Mutating a minibinder against ribosomal protein eL20

The target is large ribosomal subunit protein eL20 from an unclassified Candidatus Bathyarchaeota organism.

Target sequence: MESSGSPSPRGGELSEVKLYRIKGEIRKPQLLEPMRFEKEIPATRLRDALEKIYCDLGSRHRAKRFQIKILEVEEIERGENL

Starting binder: PPYSKEELEDIAYLFGRAAGIEPDDPAMRRFLRLARSLAGAPPAEIRAALKEFLKKYPGASEIPEKLWDLFFN

Here is the predicted structure of the unmutated complex.
């Protein structure tokens, strides 16, 4: 009996810090218009960038998680040097 | 190019949190496992499966359709 080959390992790559651009809105009952935000967050994974955003907005703006609407997420390469 | 399992897991984390699933909720782990199992599937199929899982969470209806389109279009 023969089994198919196992998936290969990733070759030992290390996680890199990436830059995530996250845009969204904070919606509160007392606001006539949603408050927009845009932040660029260094993190190794998207989930880490998200938790940083939730924490920051919760502390800075007293925004509850259901009031925070993520509209756009982008992974930014460390750009070409200028 | 199709998402890797890790990429899809992180994208699903975004949608799970937006739907109201706490980071330490066992449901989040089940959701992320579902997402990993869909790696390689067509984007529309992934989107449908993730939406079906999240349907029972009230916050899911408030997730902008633009966000779904951003990752699964």
């Amino acid at each position: 009996m023969e089994s198919s080959g196992s998936p290969s390992p990733r070759g030992g790559e290390l996680s890199e810090v990436k830059l995530y651009r996250i845009k969204g809105e904070i919606r509160k009952p007392q606001l006539l218009e949603p408050m927009r935000f845009e932040k660029e967050i260094p993190a190794t994974r998207l989930r880490d960038a998200l938790e940083k955003i939730y924490c920051d907005l919760g502390s800075r703006h007293r925004a509850k998680r259901f009031q925070i609407k993520i509209l756009e997420v982008e992974e930014i390469e460390r750009g070409e040097n200028l | 190019p199709p998402y890797s399992k890790e990429e899809l897991e992180d994208i699903a984390y975004l949608f799970g949190r937006a739907a109201g699933i706490e980071p330490d909720d066992p449901a989040m782990r089940r959701f992320l496992r579902l997402a990993r199992s869909l790696a390689g599937a067509p984007p529309a199929e992934i989107r449908a499966a993730l939406k079906e899982f999240l349907k029972k969470y009230p916050g899911a209806s408030e997730i902008p359709e633009k966000l779904w389109d951003l990752f699964f279009n």

Every structure and outcome here reflects how a prediction model sees the interface, and none comes from a lab measurement.

Trial 1. K66R comes out far behind the starting design in the prediction. K66, in binder helix 4, has no steady contact with the target, yet with arginine there the binder can no longer be placed reliably. The contacts don't explain this. The starting design remains the parent, meaning the best design so far and the one that receives the next mutation.

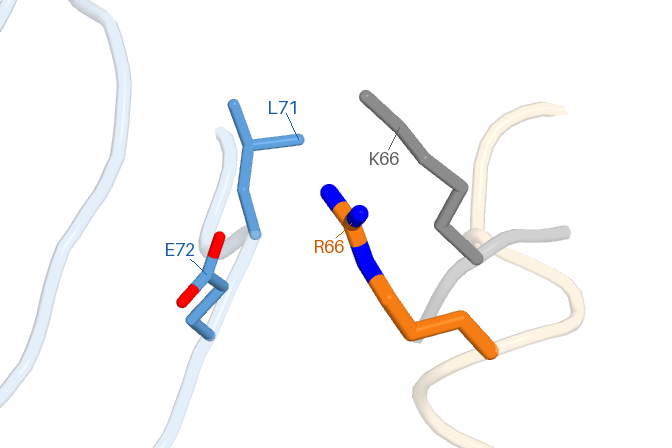
K66R near target L71 and E72, with the old side chain in gray, the new one in orange and target residues in blue. The close-ups each come from a single predicted structure, whose polar contacts are dashed; some don't hold up in repeat predictions, and the text doesn't count them.

Trial 2. L14A lands far behind the parent. L14, in binder helix 1, rests against target L50 and I70, whereas the alanine variant has no dependable binding position. A methyl group is probably too small to cover this hydrophobic patch.

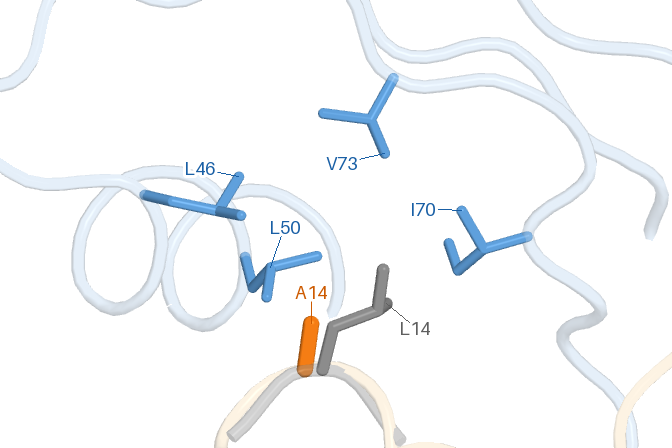
L14A overlaid on the parent's pose, with target L46, L50, I70 and V73.

Trial 3. With Y13S, the design falls far behind. The helix 1 tyrosine lies against target R47 and E51 and hydrogen bonds to E51. With serine, the modelled complex becomes uncertain. Serine keeps a hydroxyl, but likely lacks the reach and broad surface that the ring supplies.

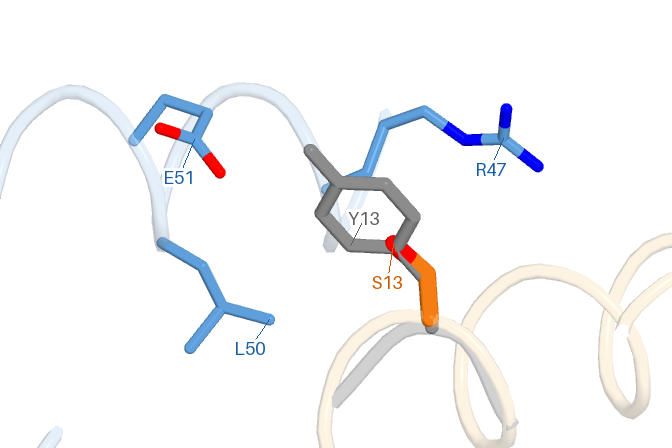
Y13S superimposed on the parent's pose, beside target R47, L50 and E51.

Trial 4. The prediction puts R17K far behind the parent. From helix 1, R17 forms a salt bridge with target E51 and leans on target Y54 and R65, despite sharing R65's positive charge. The lysine variant gives no trustworthy arrangement, which suggests that arginine's flat, hydrogen-bonding guanidinium group matters beyond its charge.

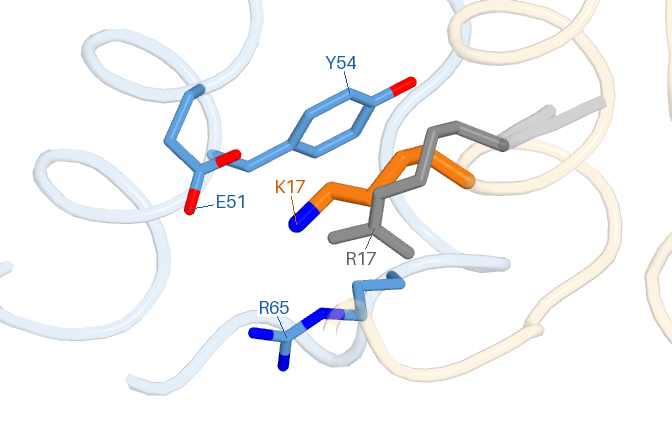
R17K with target E51, Y54 and R65.

Trial 5. E9Y trails the parent by a wide margin. E9, in helix 1, sits against target R47 and forms a salt bridge with it, while tyrosine leaves the binder's placement unresolved. Losing the negative charge opposite that arginine is a plausible cause.

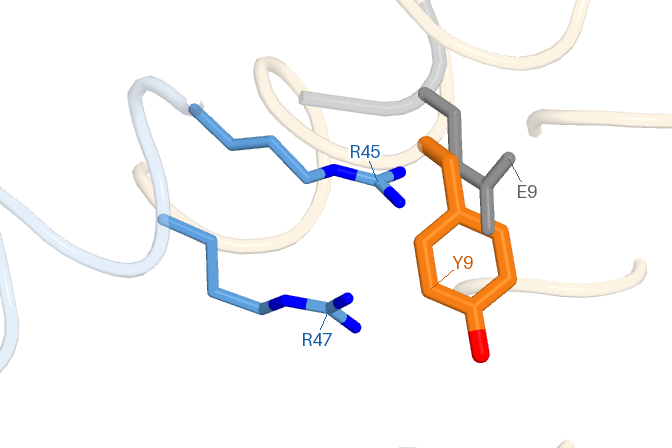
E9Y near target R45 and R47.

Trial 6. D10W comes out far behind. The helix 1 aspartate touches target R45 and pairs its charge with both R45 and R47. The tryptophan variant cannot be positioned with confidence, perhaps because a bulky, neutral ring both crowds this basic patch and removes the charge pairing.

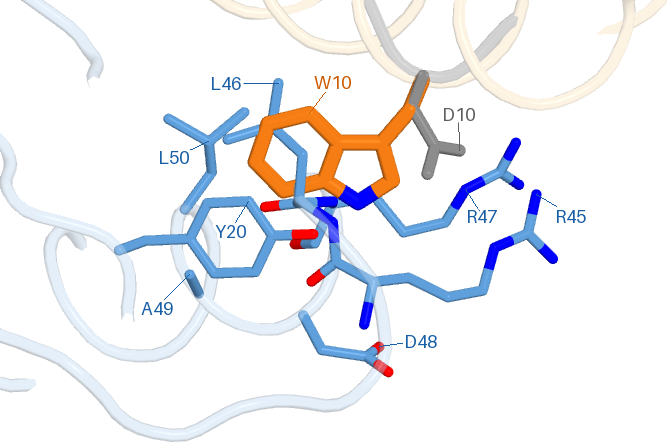
D10W laid over the parent's pose, with target Y20, R45, L46, R47, D48, A49 and L50.

Trial 7. L70Q comes out far ahead in the prediction. In helix 4, leucine makes a nonpolar contact with target V73, whereas glutamine hydrogen bonds to the V73 backbone. V73 lies in a strand, and an amide is a natural partner for a strand's exposed backbone groups, which may explain the gain. Elsewhere, binder R17 and A18 gain backbone hydrogen bonds with target R65, while binder E22 loses its salt bridge to that residue. L70Q is carried forward in the new parent.

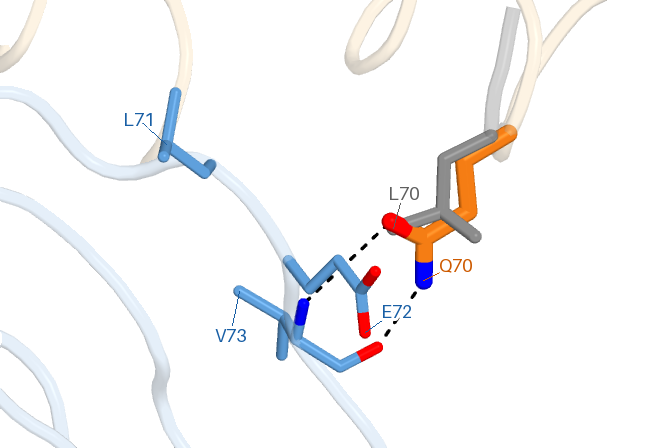
L70Q beside target L71, E72 and V73.

Trial 8. D10E finishes about level with the parent. Here binder D10 contacts target R45 and L46, with a salt bridge to R45. Glutamate still touches R45 but moves the salt bridge to target R47, lying against that residue and hydrogen bonding to its backbone. This looks like an even trade within the same basic patch, and the parent keeps D10.

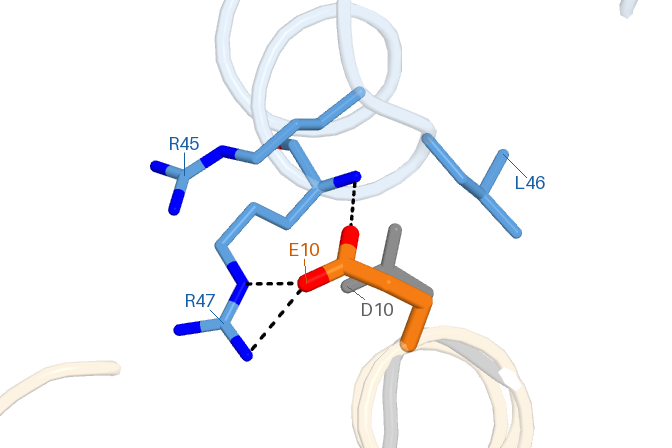
D10E with target R45, L46 and R47.

Trial 9. A18Q moves ahead of the parent. The helix 1 alanine offers only a backbone hydrogen bond with target R65. Glutamine hydrogen bonds to target Y54 and the backbone of I68 and I70, and fits against K69 and I70. An amide meeting strand backbone is again a likely source of the gain. Binder Y13 and R17 also pick up contact with target L50, and binder Q70 with target V73, although binder E62 loses its salt bridge to target K69. The parent now carries A18Q/L70Q.

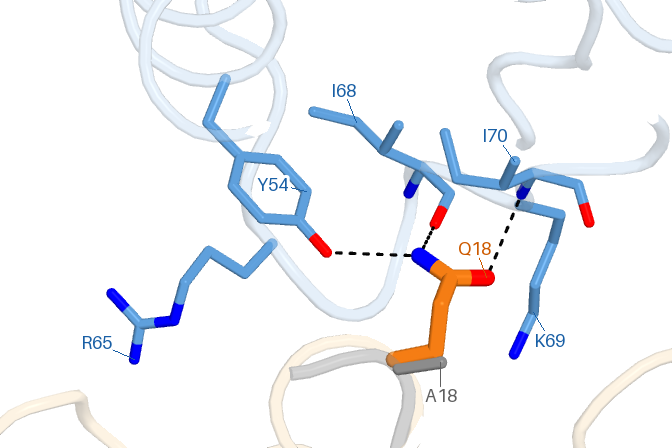
A18Q among target Y54, R65, I68, K69 and I70.

Trial 10. Q70L, a return to the starting residue, drops far behind. Leucine still touches target V73, but its side chain cannot hydrogen bond to the backbone. Binder Y13 and R17 lose contact with target L50, and binder Q18 with target K69, while a few contacts appear, including binder E62's salt bridge to K69. Glutamine is favored at position 70 with or without Q18, which supports a role for its hydrogen bond.

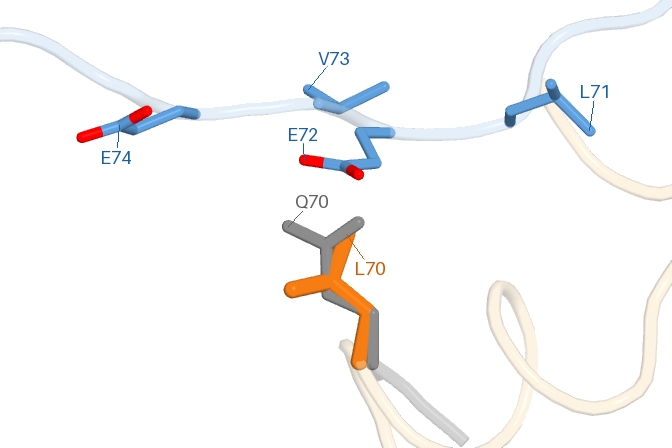
Q70L alongside target L71, E72, V73 and E74.

Trial 11. R17K, made on the A18Q/L70Q parent, ends up far behind. Lysine stays against target Y54 and near the like-charged R65, but lacks arginine's salt bridge to E51 and its contact with L50. Binder Y13 also parts from target L50, and binder L67 from target I70. Lysine seems to keep the repulsion while losing the attraction that offsets it.

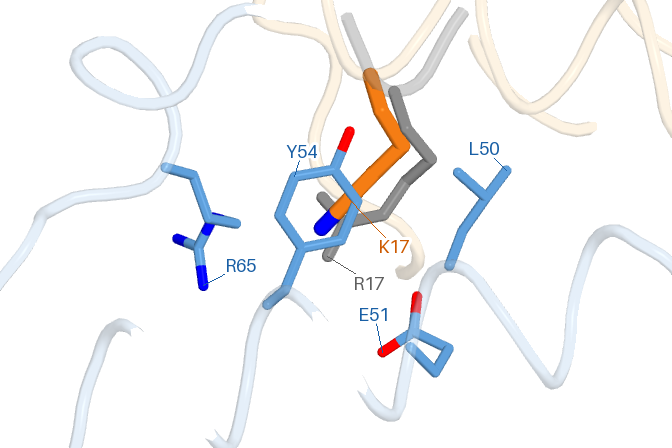
R17K with target L50, E51, Y54 and R65.

Trial 12. L67R leaves the design far behind in the prediction. L67, in helix 4, nestles against target I70, and the arginine variant has no reliable docked arrangement. A long, charged side chain probably fits poorly on the hydrophobic surface that binder L14 also covers.

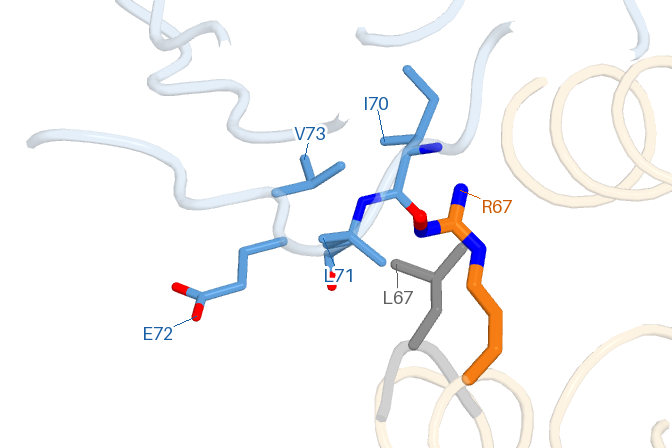
L67R near target I70, L71, E72 and V73.

Trial 13. Q70E comes out behind the parent. Binder Q70 lies against target V73 and hydrogen bonds to its backbone, but the similarly shaped glutamate only grazes V73. A carboxylate cannot donate a hydrogen bond as an amide can, and target E72 and E74 may also repel it.

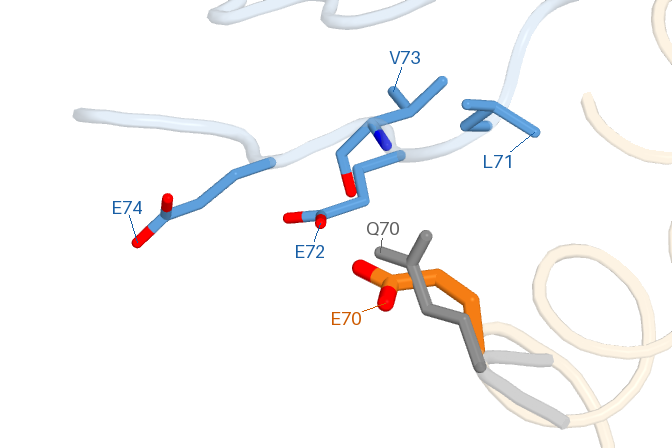
Q70E beside target L71, E72, V73 and E74.

Trial 14. With E62Q, the design falls behind. E62, in a binder loop, has a backbone hydrogen bond with target K69, and glutamine hydrogen bonds to K69 as well. Farther away, binder Y13 and R17 lose target L50, while binder D10 and R17 gain contact with target R45 and R65, respectively. A negative charge near K69 may help even though this parent shows no salt bridge there.

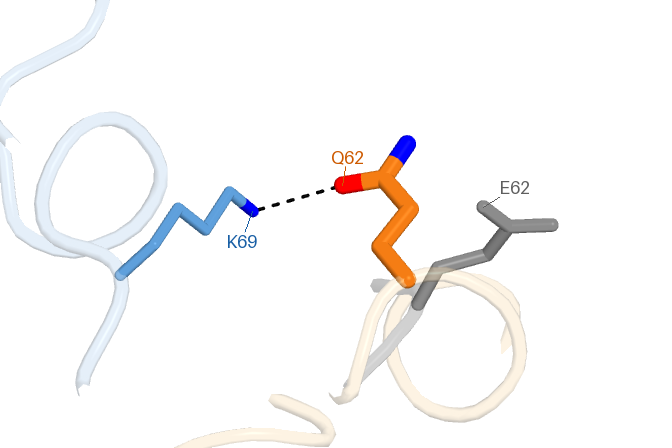
E62Q next to target K69.

Trial 15. F71W finishes far behind the parent. The helix 4 phenylalanine contacts target V73, and tryptophan reaches target L46 too. Binder L14 gains contact with V73, and binder E62 a salt bridge with target K69. However, binder R17 loses target L50, and binder Q18 loses both its contact with K69 and its hydrogen bond to the target I68 backbone. The larger ring may shift helix 1 away from interactions worth more than the new ones.

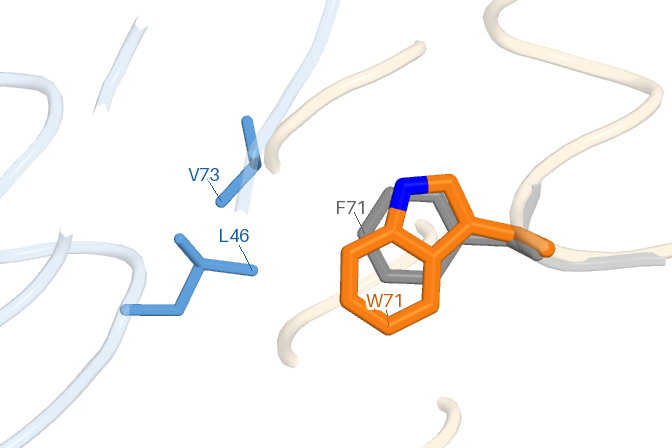
F71W with target L46 and V73.

Trial 16. The prediction places R17H behind the parent. Histidine sits against target Y54 and R65 and hydrogen bonds to Y54 and the R65 backbone, but gives up arginine's contact with L50 and its salt bridge to E51. Among other shifts, binder D10 trades its salt bridge with target R47 for a hydrogen bond to that residue's backbone, and binder Q18 loses its bond to Y54. The shorter side chain's new contacts apparently compensate only in part.

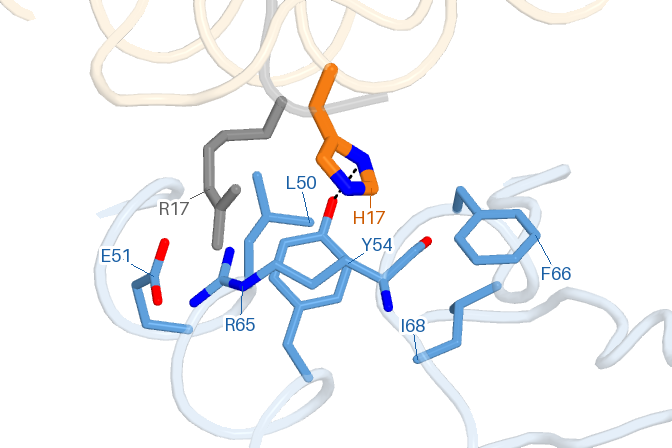
R17H among target L50, E51, Y54, R65, F66 and I68.

Trial 17. E62I comes out far behind. The binder loop loses its backbone hydrogen bond with target K69, which isoleucine hardly reaches, though binder E9 gains contact with target R47. Isoleucine removes the charge, as glutamine does, but preserves no hydrogen bond, which could explain the larger setback.

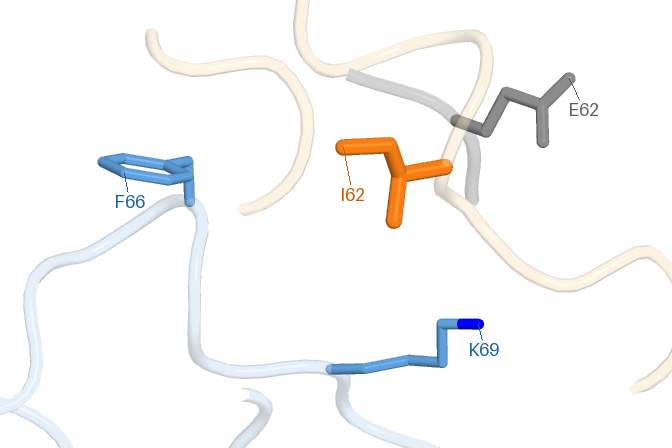
E62I near target F66 and K69.

Trial 18. L14Y lands far behind the parent. Binder L14 fits against target L50 and I70, while tyrosine leaves the binding position in doubt. Taken with L14A, this suggests a site that suits a medium-sized nonpolar side chain, with alanine too small and tyrosine too large or too polar.

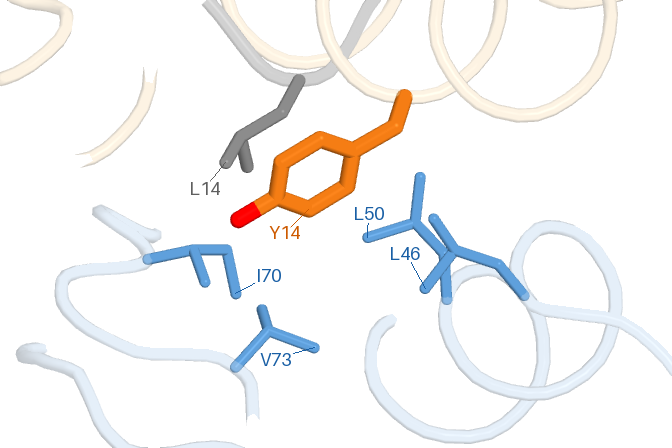
L14Y overlaid on the parent's pose, with target L46, L50, I70 and V73.

The best design overall is A18Q/L70Q, which comes out far ahead of the start and has a confidently predicted interface.

Final binder: PPYSKEELEDIAYLFGRQAGIEPDDPAMRRFLRLARSLAGAPPAEIRAALKEFLKKYPGASEIPEKLWDQFFN

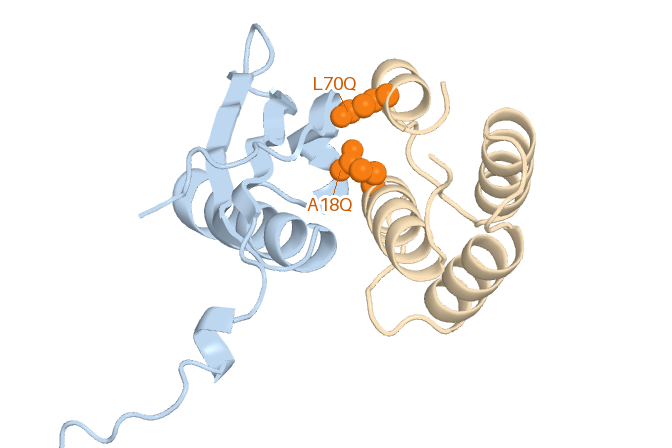
The whole final complex, with the target in pale blue, the binder in pale orange and the A18Q/L70Q side chains as orange spheres.

Against this target, the predictions favor a binder that hydrogen bonds to the target's strand backbone while covering the hydrophobic surface beside it. Glutamines supply those bonds: binder Q18 to the backbone of target I68 and I70, as well as to Y54, and binder Q70 to the backbone of target V73. The nonpolar cover comes from binder L14 on target L50 and I70, with binder P64, L67 and F71 on target L71, I70 and V73, respectively. P64 itself is untested.

Around that core, the predictions favor acidic residues at binder positions 9 and 10, facing the target's R45 and R47 patch, with aspartate and glutamate about equal at 10. They also prefer binder Y13 and R17 against target L50 and E51, and binder E62 near target K69. Binder K66 forms a salt bridge with target E72 in the final design.

The changes they disfavor on the binder are removing those acidic charges, shrinking Y13 or L14, enlarging L14 or F71, putting arginine at 67, and replacing Q70 with leucine or glutamate. Even swaps that keep the charge deserve caution, since R17K and K66R both come out far behind in the prediction.